# Swapping side chains on a minibinder for a DUF5680 protein

The target is a protein containing DUF5680, a domain of unknown function, and the sequence here may cover just one domain of it. The binding site consists mostly of β-strands and neighbouring loops.

Target sequence: MTSDTLIKADTDVLASFLVEAKRKTYAANGESGEERRADGGRELTYESGQFLYRDRYYGFNPFVGQELVFKKGQCIWAMNYYGEVSPEVVDVKAVYAFLKAALREVDTRNPFRGPYNFTDEKYSYQNVCGGNVERFNGREVIKRGDFEIYKLSYQGGLVKI

Starting minibinder, 93 residues: GDEDIKLDVEDLIEEDENGELVYQSKEAGPLGMMQNLLLQIKVERKKLKGKKKEQKKFKKQVKSMLKILEEMLDDEQKKVIEKKVEELLKKMN

Structure prediction before any mutation:
């Protein structure tokens, strides 16, 4: 097994775990599966095999959060995010419901947020990113018609162990 | 400058065990985001060959994604990526 083959296998395992974790945590139907933390944050966790996934975020609009993956208690991967719905939007929760639908379409090709594109009758979601699970950044946007009504920036990668 | 930006992405395209084309840029940041967009276009246009409705929809999506990306680019990077995207979309069949 070459070095490149071994690195790819490790990152494929991590990407698969991230997809599994995100589907399990997003399937908790919004806030009902979240734990409140003493510092005011909300937290979702998922554990499988050697990995523990934690997503902790603060605020409603705007919001900030962080996803971490631990292996045997040591953080090995992280993603930070900051998002906001435009102030002219009356029904912020409707935008977040659409966002969750987009995020449920996560797969191993882009395991950070949602797919490159996702639409329904009312909204469109787009996600532009660079890099891979080892080091990445991106930006996601939701539009209603031609109007951008939501944006989020994210970045992350492996934490050296 | 930006004339030195390397956007040659053919070596970043692989096949998985099912014969599906997979791709990822190796870099984060503006260069990696530009590479990822070009990779997406190259792979998707092969999947969409002969599918005119889907091609038209994809072109609109690419142009929208390009606008999002350009908010993170300087003027020289915008010129480079716009030219390359235009060239790739023009060759869709």
């Amino acid at each position: 097994m070459t070095s490149d083959t071994l690195i790819k296998a490790d990152t494929d395992v991590l990407a698969s775990f991230l997809v599994e974790a995100k589907r399990k945590t997003y399937a908790a139907n919004g806030e009902s599966g979240e734990e409140r933390r003493a510092d005011g944050g909300r937290e979702l966790t998922y554990e499988s095999g050697q990995f523990l996934y934690r997503d902790r975020y603060y605020g409603f609009n705007p919001f900030v959060g962080q996803e971490l993956v631990f292996k045997k208690g040591q953080c090995i991967w992280a993603m930070n995010y900051y998002g906001e719905v435009s102030p002219e939007v009356v029904d912020v929760k409707a935008v977040y419901a659409f966002l969750k639908a987009a995020l449920r379409e996560v797969d191993t090709r882009n395991p950070f947020r949602g797919p490159y594109n996702f639409t329904d009758e009312k909204y469109s979601y787009q996600n532009v990113c660079g890099g891979n699970v080892e080091r990445f950044n991106g930006r996601e946007v939701i539009k209603r018609g031609d109007f951008e009504i939501y944006k989020l920036s994210y970045q992350g990668g492996l934490v050296k162990i | 400058g930006d004339e030195d930006i390397k956007l040659d992405v053919e070596d970043l395209i692989e096949e998985d065990e099912n014969g599906e084309l997979v791709y990822q840029s190796k870099e984060a940041g503006p260069l990696g985001m530009m590479q990822n967009l070009l990779l997406q276009i190259k792979v998707e246009r092969k999947k969409l060959k002969g599918k005119k409705k889907e091609q038209k929809k994809f072109k609109k999506q690419v142009k929208s994604m390009l606008k999002i990306l350009e908010e993170m680019l300087d003027d020289e990077q915008k010129k480079v990526i716009e030219k390359k995207v235009e060239e790739l979309l023009k060759k869709m069949n």

All structures and outcomes here come from computational prediction rather than measurement. Each step swaps binder residues in the best design so far, called the baseline.

## Tyr23Gln + Glu27Arg + Glu71Met

Carrying Tyr23Gln + Glu27Arg + Glu71Met, the binder is predicted to bind worse than the baseline. Met71, in helix 2, still touches target Arg139 but cannot form glutamate's salt bridge. In the binder's loop, Gln23 loses tyrosine's light contact with target Tyr116, while Arg27 keeps the backbone hydrogen bond to target Gly131. The lost charge pair is one plausible cost.

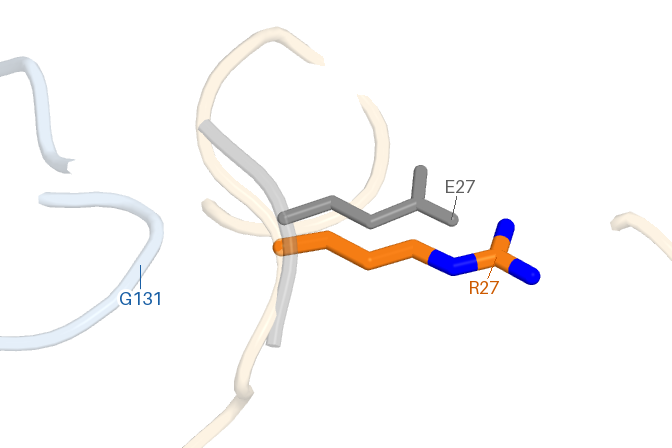
Glu27Arg beside target Gly131, with the old side chain gray, the new one orange and target residues blue. Only one of the repeated predictions is pictured each time, with dashes for its possible hydrogen bonds; the text follows the consensus of the predictions, so the two can differ.

## Lys26Phe + Glu27Pro + Met65Gln

With Lys26Phe + Glu27Pro + Met65Gln, predicted binding goes down. Phe26 settles against target Gly131, Pro27 preserves the backbone bond there, and Gln65 in helix 2 bonds to the backbone of target Tyr116. However, binder Gln24 and Ser25 lose their hold on target Asn132 and Gly131, suggesting a disturbed loop.

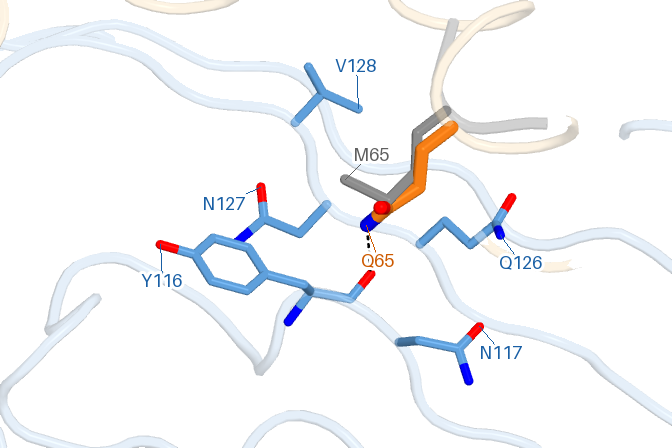
Met65Gln near target Tyr116, Gln126 and Val128.

## Ser25Tyr

Ser25Tyr hurts binding in the model. Serine's hydroxyl bonds to the backbone of target Gly131. Tyrosine gives that up, lying against target Gly130 and Gly131 and bonding to Asn132 through its own backbone. A large ring seems a poor substitute for a short hydrogen-bond donor here.

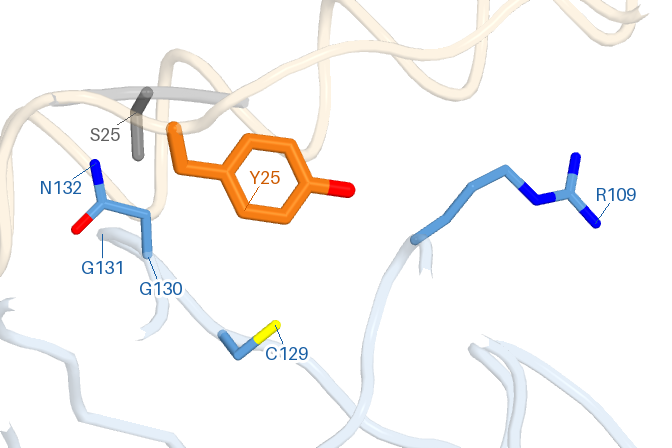
Ser25Tyr beside target Gly130, Gly131 and Asn132.

## Ser25Thr

Carrying Ser25Thr, the binder is predicted to bind better than the baseline. Threonine keeps the hydroxyl bond to target Gly131 and adds a backbone bond to target Asn132, perhaps because its branched side chain steadies the loop. Binder Asn36 also switches its hydrogen bond from target Cys129 to Tyr116. Thr25 joins the baseline.

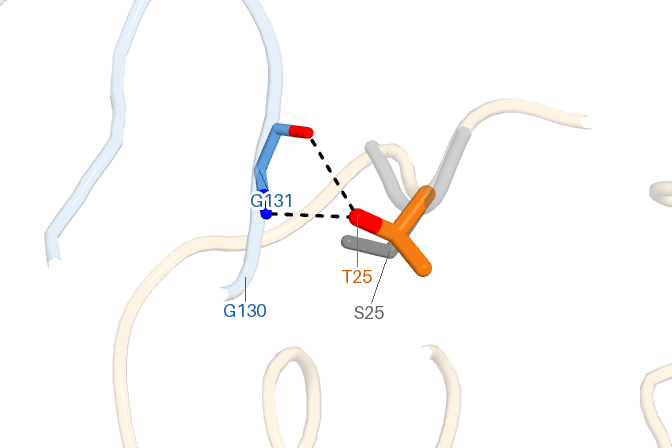
Ser25Thr next to target Gly130 and Gly131.

## Met65Gln

For Met65Gln alone, predicted binding stays about level. Like methionine, glutamine rests against target Gln126 and Val128, and its amide adds a bond to the backbone of target Tyr116. That bond may only repay the cost of tucking away a polar group. The baseline keeps methionine.

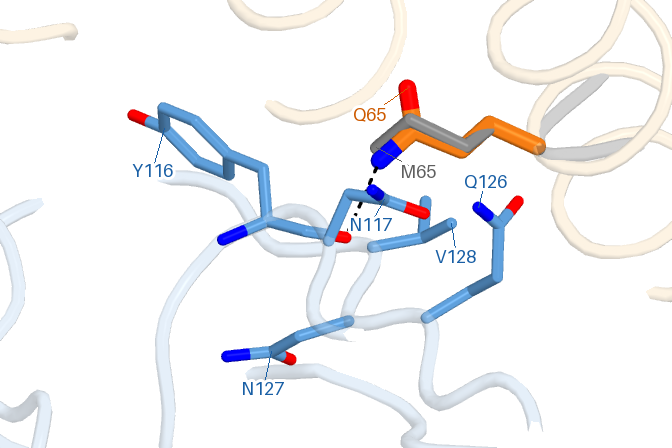
Met65Gln among target Tyr116, Gln126 and Val128.

## Gly32Met

Gly32Met badly hurts predicted binding, and the model can no longer place the binder reliably. Gly32, in helix 1, grazes target Cys129 and Gly130. Such a close approach probably leaves no room for a long side chain.

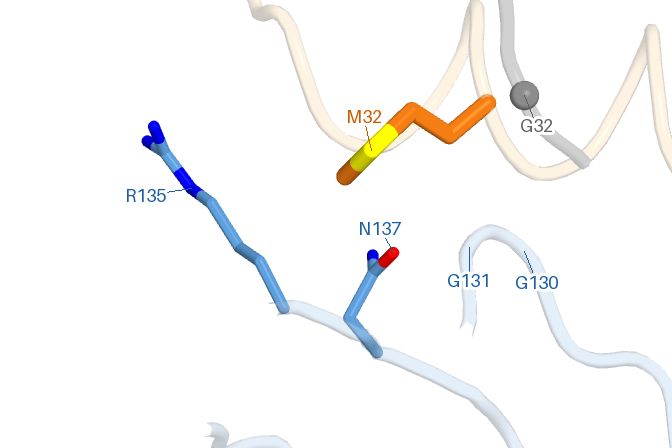
Gly32Met near target Gly130, Gly131, Arg135 and Asn137.

## Asp2Glu

With Asp2Glu, the binder is expected to bind much like the baseline. Neither residue makes lasting contact with the target, and the charge is unchanged. Asp2 stays.

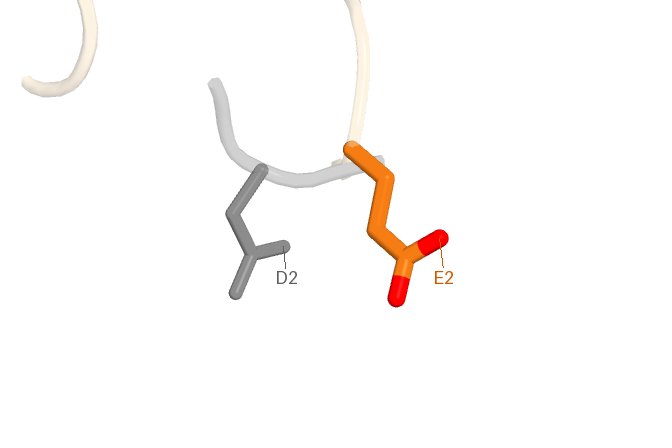
Asp2Glu, with no target residue close enough to draw.

## Glu27Val + Ala28Asp + Asn36Gly

Under Glu27Val + Ala28Asp + Asn36Gly, predicted binding falls. Val27 keeps the backbone bond to target Gly131, and Asp28 adds a salt bridge with target Arg135. But Gly36, in helix 1, loses asparagine's bond and packing with target Tyr116. That loss, or glycine's tendency to loosen helices, may outweigh the new charge pair.

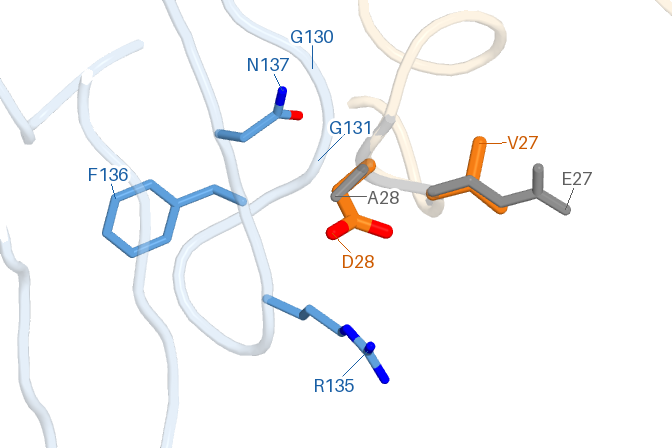
Ala28Asp and Glu27Val near target Gly131, Arg135 and Phe136.

## Leu38Val + Met65Gln + Lys83Glu

Leu38Val + Met65Gln + Lys83Glu helps binding in the model. Gln65 again bonds to the backbone of target Tyr116. Elsewhere, binder Val22 meets target Arg109, binder Tyr23 meets target Tyr116, and binder Asn36 regains its bond to target Cys129.

Met65Gln alone made little difference, so the other swaps probably contribute. Yet neither Val38 in helix 1 nor Glu83 in helix 3 steadily touches the target, so any effect is presumably indirect. All three enter the baseline.

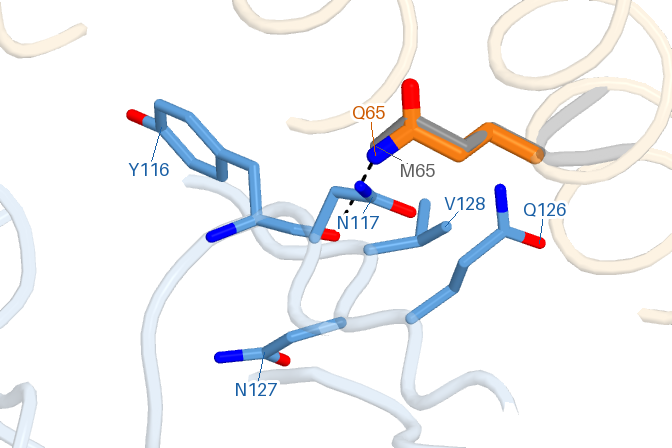
Met65Gln facing target Tyr116, Gln126 and Val128.

## Thr25Ser + Gln61Met + Leu69Arg

Carrying Thr25Ser + Gln61Met + Leu69Arg, the binder is predicted to bind far worse than the baseline. Ser25 retains threonine's bonds, but in helix 2, Met61 loses those to target Asn117 and Gln126. Arg69 reaches the backbone of target Cys129 while bringing a charge beside hydrophobic target Val128. Binder Asn36 also loses its hydrogen bonds, so the damage may be shared.

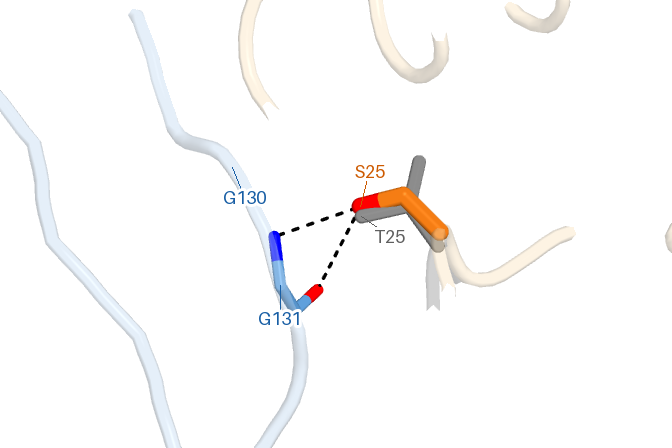
Thr25Ser beside target Gly130 and Gly131.

## Glu27Val + Ala28Val + Gln40Arg

With Glu27Val + Ala28Val + Gln40Arg, predicted binding drops sharply. Each new residue keeps its predecessor's target partners: Gly131 for Val27, Arg135 and Phe136 for Val28, and Tyr116 for Arg40. Binder Val22, Tyr23 and Gln61 lose contacts, hinting at a shifted fit, but the contacts do not reveal which swap is responsible.

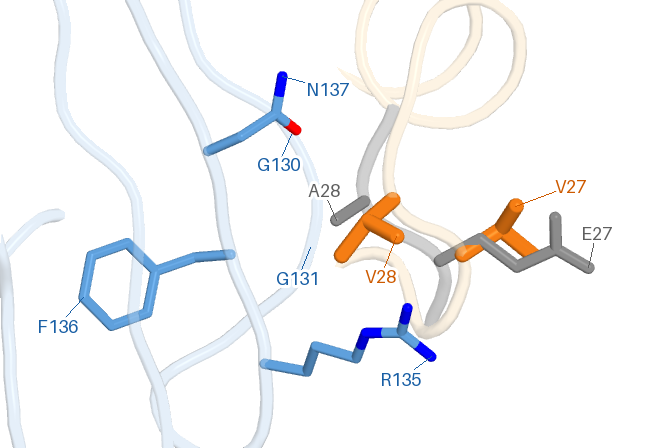
Ala28Val and Glu27Val near target Gly131, Arg135 and Phe136.

## Thr25Ser + Gln61Tyr + Glu71Lys

Thr25Ser + Gln61Tyr + Glu71Lys greatly weakens modelled binding. Ser25 drops the bond to target Asn132, and Tyr61 lies against target Asn117 and Gln126 without glutamine's hydrogen bonds. Lys71 pairs with target Glu148 but puts a positive charge near target Arg139, formerly its salt-bridge partner. Any of these could contribute.

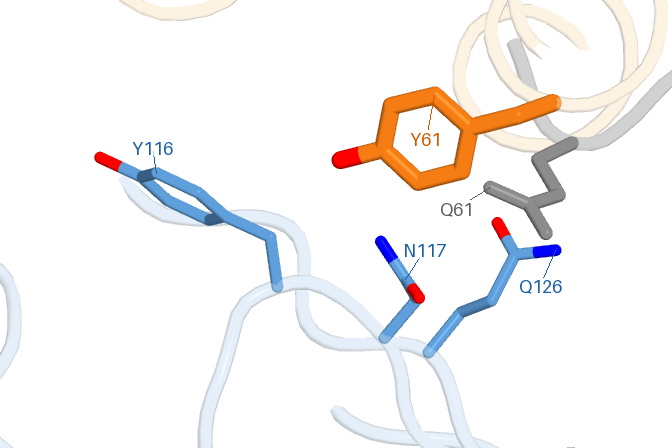
Gln61Tyr near target Tyr116, Asn117 and Gln126.

## Leu69Trp

Carrying Leu69Trp, the binder is expected to bind far worse than the baseline. Tryptophan touches target Val128 as leucine does, but binder Gln65, a helical turn away, loses its bond to target Tyr116 and its contact with Gln126. The bulky ring probably nudges helix 2 out of place.

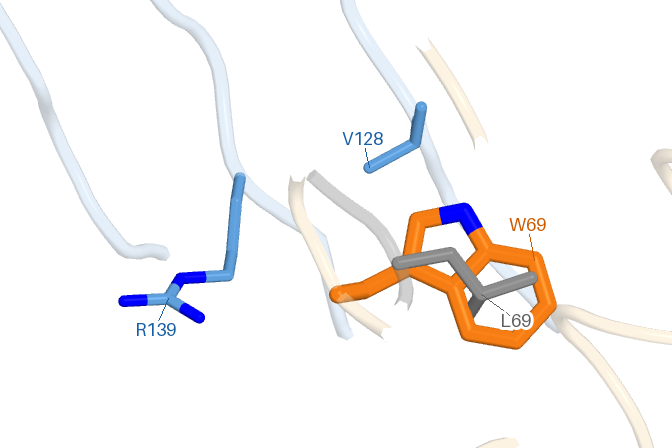
Leu69Trp beside target Val128 and Arg139.

## Tyr23Asn

For Tyr23Asn, predicted binding falls steeply. Tyrosine rests against target Tyr116, whereas the smaller asparagine only brushes it and target Arg109. Binder neighbours Val22 and Gln24 lose their contacts too, suggesting that the ring supports this whole stretch.

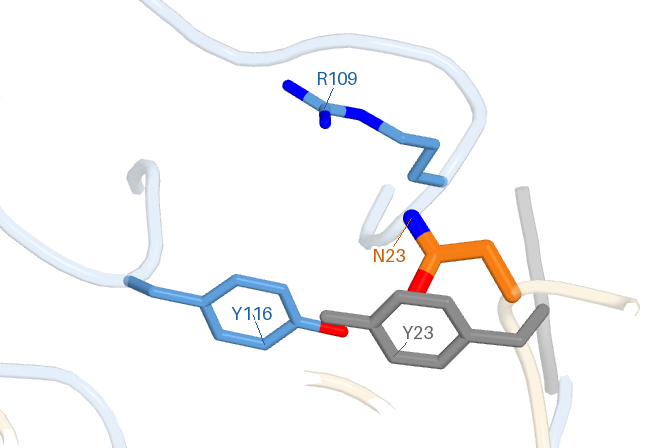
Tyr23Asn near target Arg109 and Tyr116.

## Asn36Trp

Asn36Trp severely hurts binding in the model. Asparagine bridges target Tyr116 and the Cys129 backbone with hydrogen bonds. Tryptophan covers these residues and target Val128 but bonds to none, and binder Gln40 loses touch with target Tyr116. Bulk apparently cannot replace a compact polar fit.

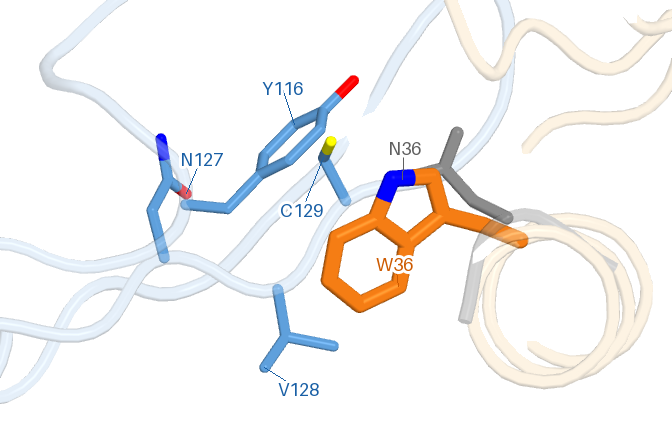
Asn36Trp among target Tyr116, Val128 and Cys129.

## Gln24His + Thr25Ser + Asn36Arg

With Gln24His + Thr25Ser + Asn36Arg, the binder is predicted to bind worse than the baseline. His24 still touches target Asn132, and Ser25 stays bonded to target Gly131 and Asn132. The long Arg36 abandons target Tyr116 and reaches the backbones of target Arg109 and Gly131 instead. Losing asparagine's bridge is a plausible cause, though it is not isolated here.

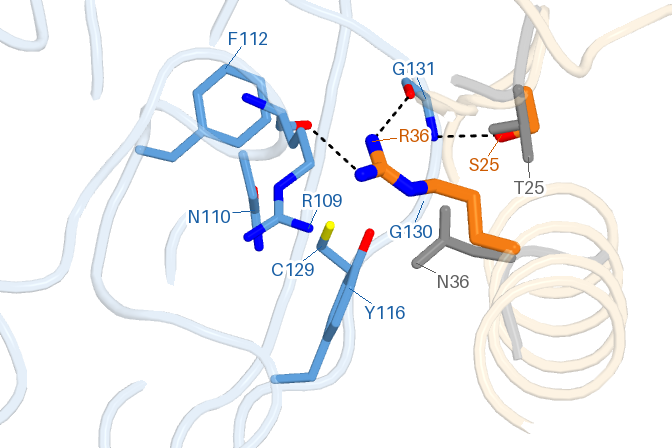
Asn36Arg and Thr25Ser near target Arg109, Tyr116, Cys129 and Gly131.

## What this target wants

The best design carries Ser25Thr + Leu38Val + Met65Gln + Lys83Glu. It is predicted to bind far better than the start, with a confidently modelled interface.

Final sequence: GDEDIKLDVEDLIEEDENGELVYQTKEAGPLGMMQNLVLQIKVERKKLKGKKKEQKKFKKQVKSQLKILEEMLDDEQKKVIEEKVEELLKKMN

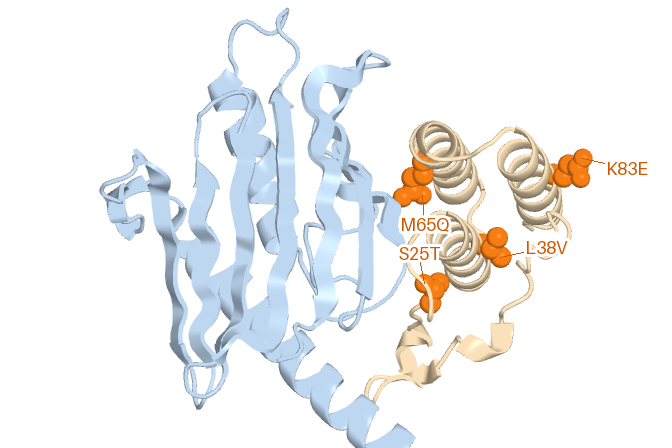
The final complex, with the target pale blue, the binder pale orange and side chains that differ from the start as orange spheres.

In the binder's loop, the predictions favor an aromatic ring at 23 against target Tyr116 and a small hydroxyl side chain at 25, preferably threonine, for target Gly131. Binder residues 27 and 29 grip the target through their backbones.

In helix 1, they favor glycine at 32 and asparagine at 36, bridging target Tyr116 and Cys129. Binder Met33, along with Ile68 and Leu69 in helix 2, forms a hydrophobic cover over target Val128, although only position 69 was varied.

Helix 2 also appears to suit a hydrogen-bonding glutamine at 61 and a glutamate at 71 facing target Arg139, though both were changed only alongside other swaps. Position 65 accepts methionine or glutamine.

The predictions argue against bulky side chains at binder positions 25, 32, 36 and 69, and against shrinking Tyr23. A new contact is no guarantee of progress, especially when it displaces an existing hydrogen bond.